# Nanobody swaps against a PBCV-specific basic adaptor domain-containing protein

The target is the PBCV-specific basic adaptor domain-containing protein from Phycodnaviridae.

Target sequence: MTTLYSMVVHLYKLKSGPKKFKAEFIDDKTKKKVKTVQFGARGYEDYTIHKDPERYRRYKDRHREKENWTRAGRHTAGFWSRWLLWSDPSFSKALKITEDKLGDKIVYKH

Starting nanobody, numbered sequentially like the target: QVQLVESGGGLVQAGGSLRLSCAASGFIVKGYVNRWYRQAPGKEREWVAAIGVYPDRTYYADSVKGRFTISRDNAKNTVYLQMNSLKPEDTAVYYCNVLKDPYSDDDDDYWGQGTQVTVSA

Computed backbone of the complex, before any changes:
């Protein structure tokens, strides 16, 4: 049956600009970048930094109904913020959770 | 009703200084990220600086780092941009911005109407 080609997502922590992170979707067959998503507003602490369960709960309540957190929403800032920045107080665990929700491999580029 | 009003723009010679103010009414700037953007003629609006929810966390575009300083006075509900060592390339309309939702580019921001800064050679 059709071999599903997969994307490989290159994840960068940005040093400048209004966003903290960039995810580049690379077609694994052609090696071409097909989509870029920037996310995580600079100046706000995310859950991996503040580790506060109450701020986590308020985040979910504010965003749940206006964002698509499924794989279909993977090209939106809301998806990436939800899973990478607001799923677990450990960044490494959040990265694994994000990879699971995404369904594509993530390569974190330090 | 929310309003952001920039002031302090003007004409200045290269090497000079200006201080921009963004006075907010109908909204408390504390607890939100406050930003400055600028737009030169014929160019896209670009991010210049941000101050986070804690006053001592500030962020700058590389082109202005070391010359510009963003600050916030929570008692006056006002955000400032101190611009030193100005260059002709800094000529632009400067906009104050308050980010309502830290996790989505598509959420409503509050924007001022802008203040013109012109730096002559």
């Amino acid at each position: 049956m059709t071999t599903l080609y997969s994307m490989v997502v290159h994840l960068y922590k940005l040093k400048s600009g209004p966003k903290k992170f960039k995810a580049e979707f690379i077609d694994d067959k052609t090696k071409k970048k097909v989509k870029t998503v920037q996310f995580g507003a600079r100046g706000y602490e995310d859950y991996t930094i503040h580790k506060d369960p109450e701020r986590y709960r308020r985040y979910k309540d504010r965003h749940r109904e206006k964002e698509n957190w499924t794989r279909a929403g993977r090209h939106t800032a809301g998806f990436w913020s939800r899973w990478l920045l607001w799923s677990d107080p450990s960044f490494s665990k959040a990265l694994k959770i994000t990879e699971d929700k995404l369904g594509d491999k993530i390569v974190y580029k330090h | 009703q929310v309003q952001l009003v920039e002031s302090g723009g003007g004409l200045v010679q290269a090497g000079g200084s200006l201080r921009l103010s963004c006075a907010a009414s109908g909204f408390i700037v504390k607890g939100y990220v406050n930003r400055w953007y600028r737009q030169a003629p014929g160019k896209e609006r670009e991010w210049v600086a941000a101050i986070g929810v804690y006053p001592d966390r500030t962020y700058y575009a590389d082109s202005v780092k070391g010359r510009f300083t963003i600050s916030r006075d929570n008692a006056k509900n006002t955000v400032y941009l101190q611009m030193n060592s100005l260059k002709p390339e800094d000529t632009a309309v400067y906009y104050c911005n308050v980010l309502k939702d830290p996790y989505s580019d598509d959420d409503d921001d509050y924007w001022g109407q802008g203040t013109q800064v012109t730096v002559s050679a």

Structures and binding changes alike come from a computer model's assessment of each variant's interface, not from measurement.

## Trial 1: D101E/S104N

With D101E/S104N in the nanobody's CDR3, predicted affinity is essentially unchanged. D101 hydrogen-bonds to target H63 and forms a salt bridge with K66, but lies near the like-charged E67. The longer glutamate pairs with target R62 instead, perhaps an even trade. N104, like the serine, only grazes the target. The starting design remains the current lead.

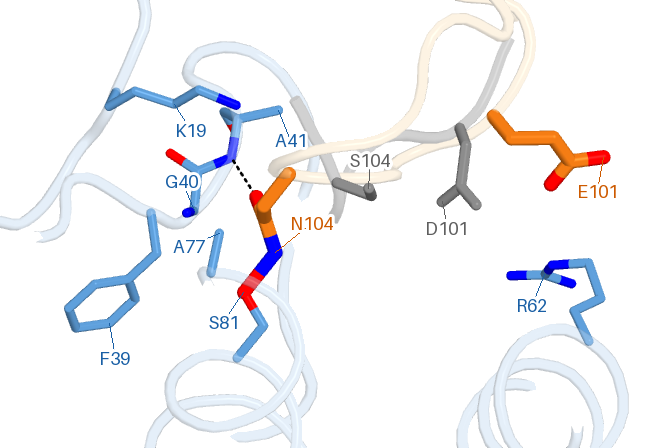
D101E/S104N near target A41 and R62, with old side chains gray, new ones orange and target residues blue. Only one of the repeated predictions is pictured each time, with dashes for its possible hydrogen bonds; a bond that most other predictions lack is treated as absent in the text.

## Trial 2: G52R/D107G

G52R/D107G comes out far behind in the prediction, with no reliable binding arrangement. In CDR2, G52 lies lightly against target G43, where a long arginine may not fit. D107 in CDR3 has no consistent contact to lose, although a glycine could loosen the loop.

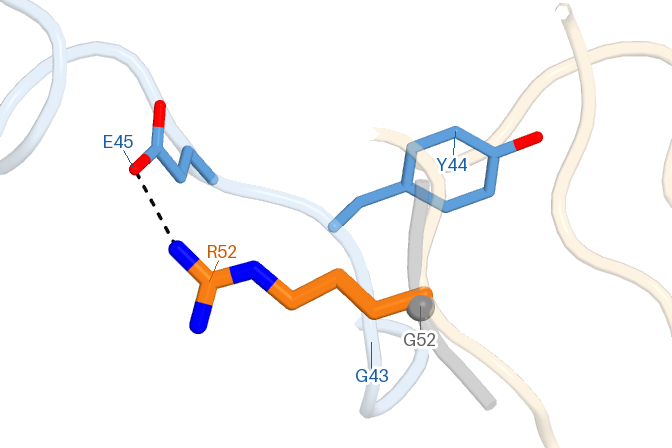
G52R beside target G43, Y44 and E45.

## Trial 3: D101W/D105E

Predicted affinity falls with the CDR3 swaps D101W/D105E. Tryptophan rests against target R62 but gives up the aspartate's bonds to H63 and K66. E105 reaches target A77, where D105 had no regular partner, while binder Y103 loses its hydrogen bond to the backbone of target E45. The added packing apparently does not repay the lost polar contacts.

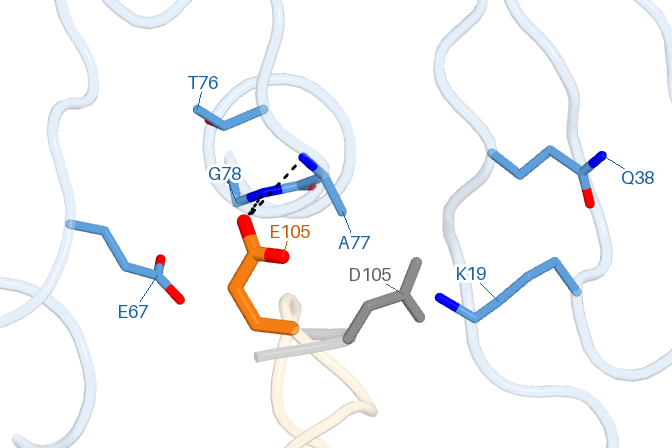
D105E near target E67, T76, A77 and G78.

## Trial 4: G52H/D105Y

G52H/D105Y is predicted to destabilize the complex severely. The model cannot place this variant with confidence, so its contacts are unknown. Both trials that enlarge binder G52 end this way, suggesting little room beside target G43, though the bulky tyrosine replacing the unengaged D105 may contribute.

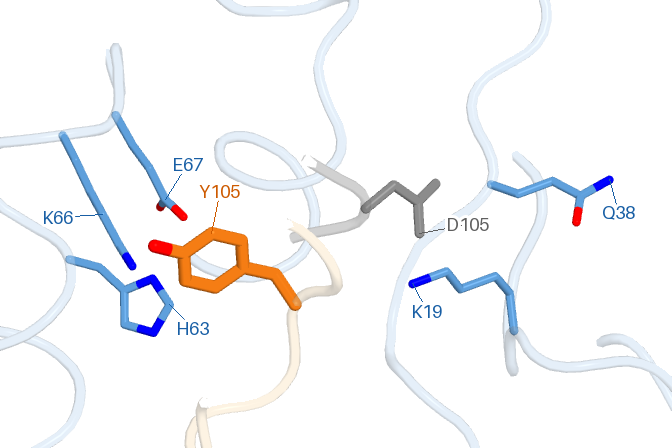
D105Y laid onto the earlier design's pose, near target K19, H63, K66 and E67.

## Trial 5: Y32I/P102G

Predicted affinity rises with Y32I/P102G, and this variant becomes the current lead. In CDR1, either side chain at 32 merely brushes target Y44. In CDR3, glycine gives up proline's packing against Y44 but keeps the backbone-to-backbone hydrogen bond with target A41.

Nearby, binder K100 gains a hydrogen bond from its backbone to Y44. Binder D101 now pairs with target R62, retains H63 and escapes the repulsion from E67. A more flexible loop may settle better, but the two swaps are not tested separately.

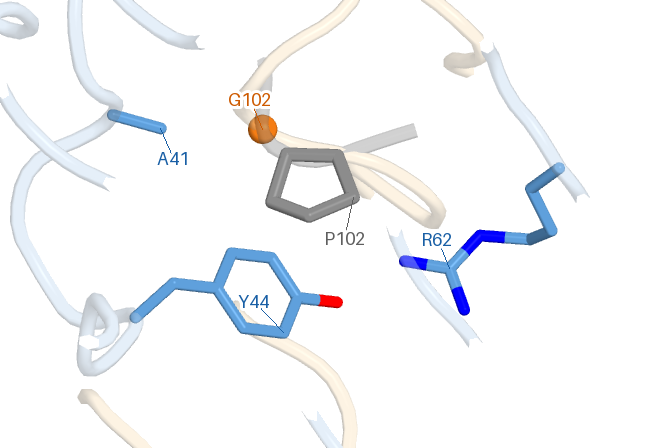
P102G among target A41, Y44 and R62.

## Trial 6: G31Y/K100M

Against the new lead, G31Y/K100M falls far behind in the prediction. Position 31 in CDR1 stays at the fringe of target Y44 despite its new ring. M100 loses the backbone hydrogen bond to Y44, and binder G102 loses its bond to target A41. Since these are main-chain contacts, the swaps probably alter the loop's shape or placement.

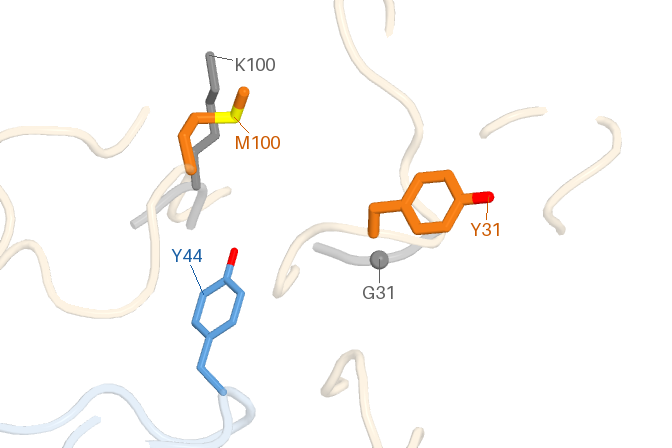
G31Y/K100M beside target Y44.

## Trial 7: Y54N/L99I

Y54N/L99I is predicted to destabilize the complex. In CDR2, asparagine loses the tyrosine's faint contact with target E45. At the base of CDR3, isoleucine preserves leucine's packing and backbone hydrogen bond with target Y44, yet binder G102 again loses its link to A41. Isoleucine branches closer to the backbone and may nudge the loop.

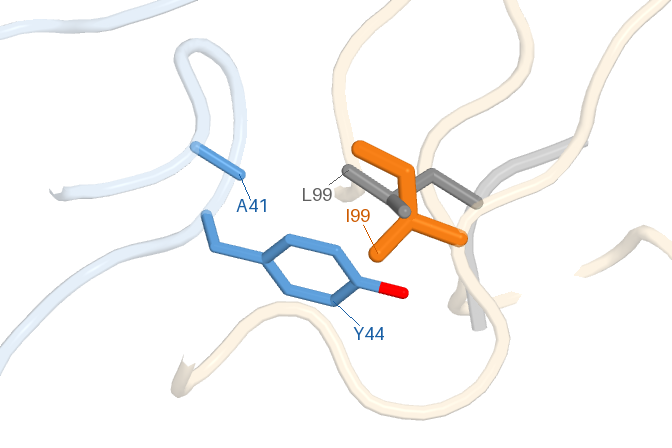
L99I with target A41 and Y44.

## Trial 8: D101E/D107G

Combining D101E and D107G lowers predicted affinity. D101 engages target R62 and H63, whereas glutamate forms a salt bridge with K66 instead. Position 107 has no lasting contact either way. Because D101E appeared in a neutral pair earlier, the cost could reflect either the changed loop of this lead or the added glycine.

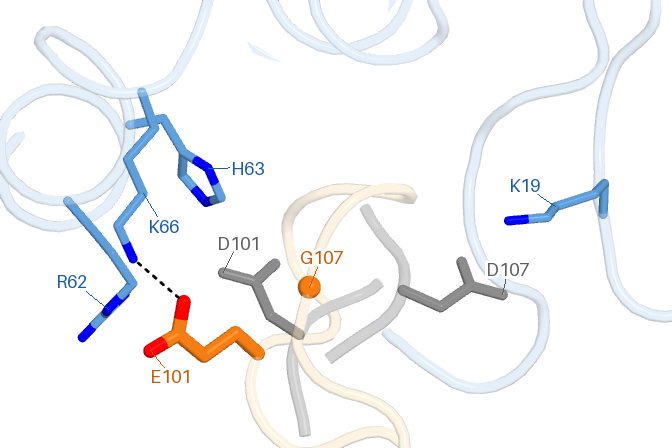
D101E/D107G with target K19, R62, H63 and K66.

## Trial 9: Y59R/G102P

Predicted affinity drops sharply with Y59R/G102P, and no dependable model of the complex emerges. The binder's Y59, in CDR2, normally lies against target R42 and G43, so arginine would replace an aromatic surface with a positive charge next to another. The starting design accommodated P102, which makes Y59R the likelier cause.

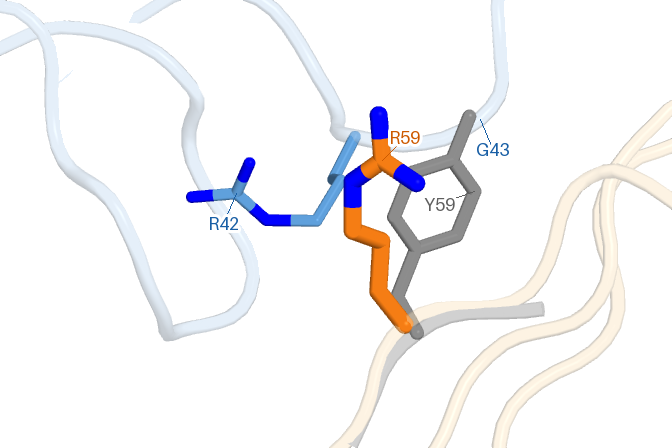
Y59R laid onto the earlier design's pose, beside target R42 and G43.

## Trial 10: Y103H/S104G

Y103H/S104G, in CDR3, is predicted to stabilize the complex greatly and becomes the current lead. Y103 makes extensive contacts, hydrogen-bonding to target K20 and the backbone of Y44, E45 and D46. The smaller histidine relinquishes those bonds but still packs among target Y44, Y59 and W86, and its backbone hydrogen-bonds to S81.

G104, like the serine, sits lightly against target H63, E67 and A77, and also approaches G78. Binder D105 gains a backbone hydrogen bond to E67. Removing the serine side chain may let the loop nestle closer, though the histidine could share the credit.

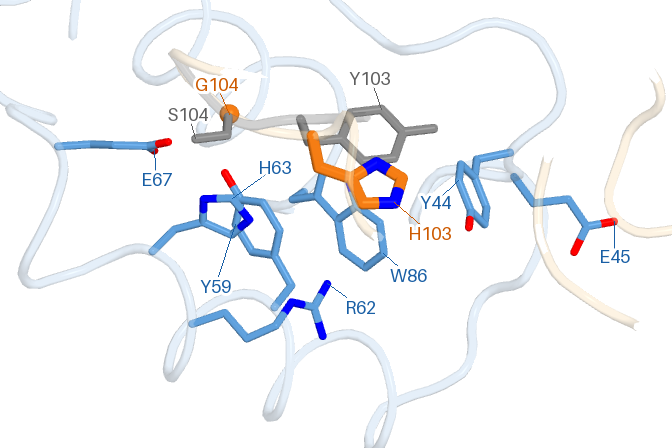
Y103H/S104G among target Y44, Y59, H63, E67 and W86.

## Trial 11: Y54R/L99N

The prediction puts Y54R/L99N far behind. In this lead, binder Y54 packs against target E45 and hydrogen-bonds to it, and arginine substitutes a salt bridge. N99 keeps its backbone bond to target Y44 but loses leucine's packing. Binder H103 also shifts from target Y44 and W86 toward H63 and E67. The new charge pair seems a poor return for the lost nonpolar contact around Y44.

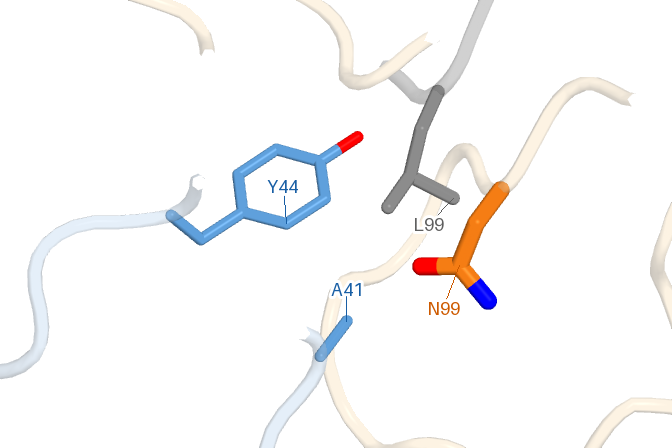
L99N beside target A41 and Y44.

## Trial 12: H103Y/G104T

H103Y/G104T brings a large fall in predicted affinity. Tyrosine keeps contact with target Y59 and W86 but trades Y44 and S81 for R62 and H63. Threonine presses on H63, which glycine only skimmed, and binder D105 loses its hold on target E67. A branched side chain at 104 plausibly displaces both neighbors.

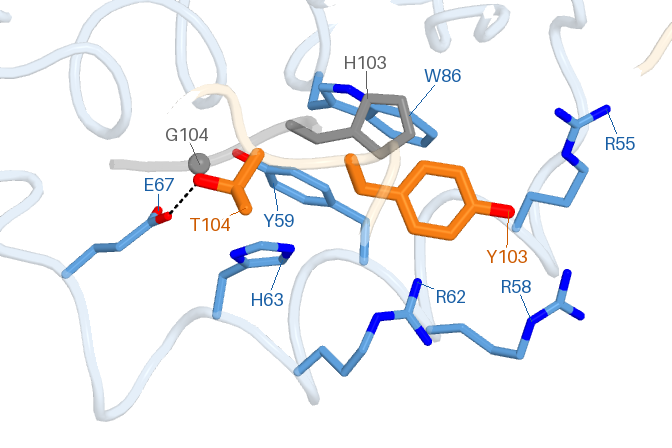
H103Y/G104T among target Y59, R62, H63, E67 and W86.

## Trial 13: Y54G/H103Y

Y54G/H103Y comes out about level in the prediction, so the current lead stays. G54 gives up the contacts with target E45. With G104 beside it, Y103 again hydrogen-bonds to target K20 and the backbone of Y44 and D46, and packs broadly against Y44, Y59 and W86.

Unless the swaps offset each other, Y54 is dispensable and either ring suits 103. That points to position 104 as the main influence in trials 10 and 12.

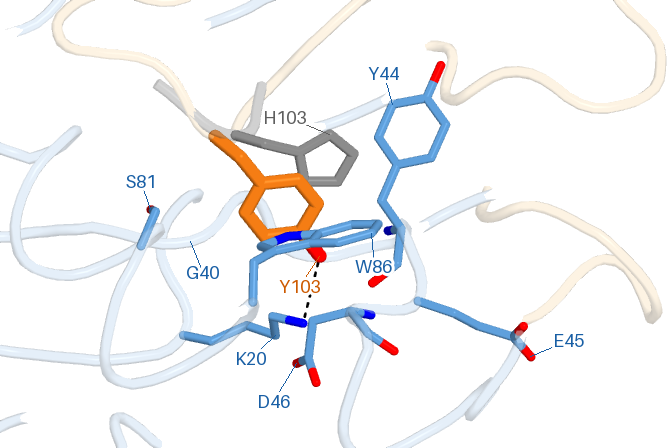
H103Y with target K20, Y44, D46, S81 and W86.

## Trial 14: G102A/D105E

Though chemically modest, G102A/D105E is predicted to destabilize the complex strongly. Alanine touches target Y44 but loses the backbone bond to A41. Despite the like charge of target E67, D105 hydrogen-bonds to it through its own backbone, and also bonds to T76 and the backbone of G78. Glutamate merely rests on A77. Binder D101 loses its salt bridge to target R62 as well, suggesting that the whole loop shifts.

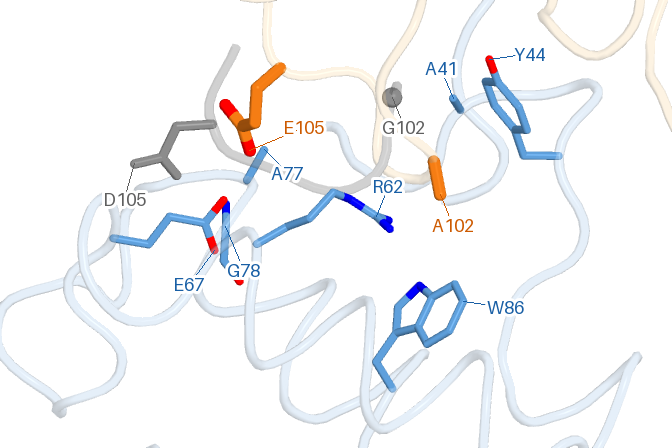
G102A/D105E with target A41, Y44, E67, A77 and G78.

## Trial 15: Y54F/G104V

Predicted affinity falls steeply with Y54F/G104V. Phenylalanine lacks the hydroxyl to bond with target E45, although trial 13 tolerated losing that contact. Valine packs against target Y59, H63, E67 and S81, while binder D105 loses its bonds to E67 and G78. As with threonine, bulk at 104 appears to cost the neighboring residue its hold.

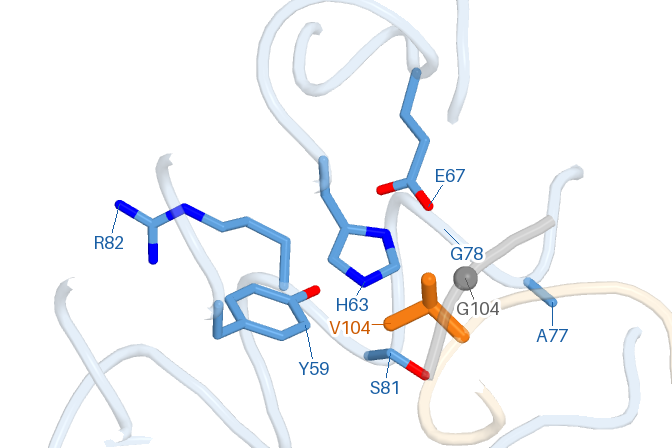
G104V among target Y59, H63, E67 and S81.

## Trial 16: K100G/D101S

K100G/D101S finishes far behind in the prediction, without a trustworthy binding arrangement. Serine cannot reproduce the salt bridge from D101 to target R62. Glycine could in principle keep the backbone bond from K100 to target Y44, but next to G102 and G104 it may leave the loop too floppy.

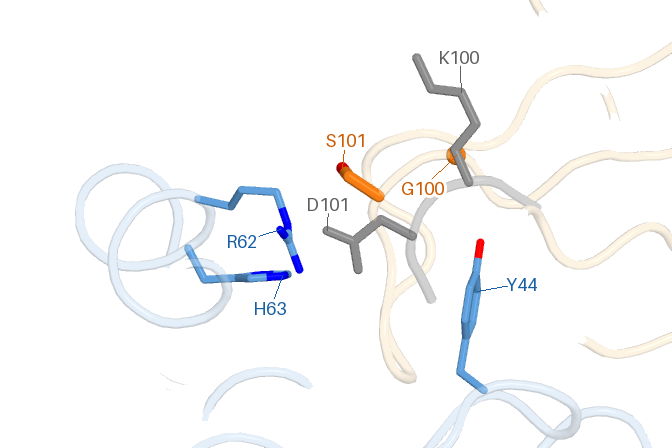
K100G/D101S near target Y44, R62 and H63.

## What the target wants from a binder

The best design comes from trial 10 and carries Y32I/P102G/Y103H/S104G. Its predicted affinity is far above that of the start, and its interface is modelled with confidence.

Final sequence: QVQLVESGGGLVQAGGSLRLSCAASGFIVKGIVNRWYRQAPGKEREWVAAIGVYPDRTYYADSVKGRFTISRDNAKNTVYLQMNSLKPEDTAVYYCNVLKDGHGDDDDDYWGQGTQVTVSA

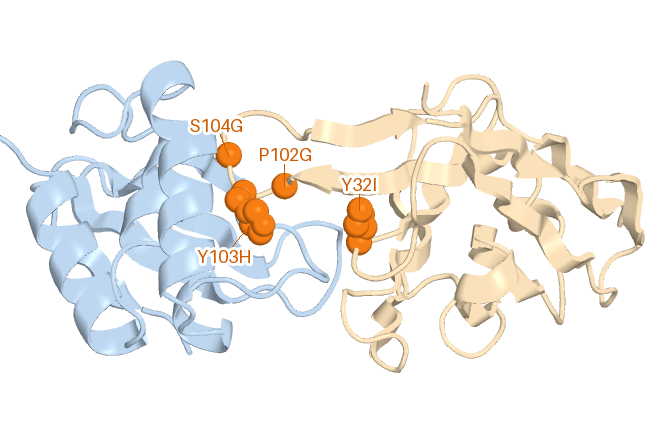
The final complex, with the target pale blue, the binder pale orange and side chains that differ from the start as orange spheres.

The predictions favor a binder that surrounds target Y44 with nonpolar side chains at V33, V53 and L99, supported by backbone hydrogen bonds from V33, L99 and K100. Binder Y59 covers target R42 and G43, and framework W47 lies against target G17 and P18.

In CDR3, they favor an aromatic ring at 103, histidine or tyrosine, among target Y44, Y59 and W86, flanked by glycines at 102 and 104. Aspartates complete the modelled interface: D101 meets target R62 and H63, D105 bonds around E67, T76 and G78, and D107 pairs with K19. Binder Y54 appears more negotiable.

Since every swap comes in a pair, the cautions are inferences. The predictions argue against bulk at binder 52 or 104, a positive charge at 59, a polar residue at 99 and loss of the acid at 101. Above all, they disfavor extra packing gained at the expense of the loop's backbone hydrogen bonds.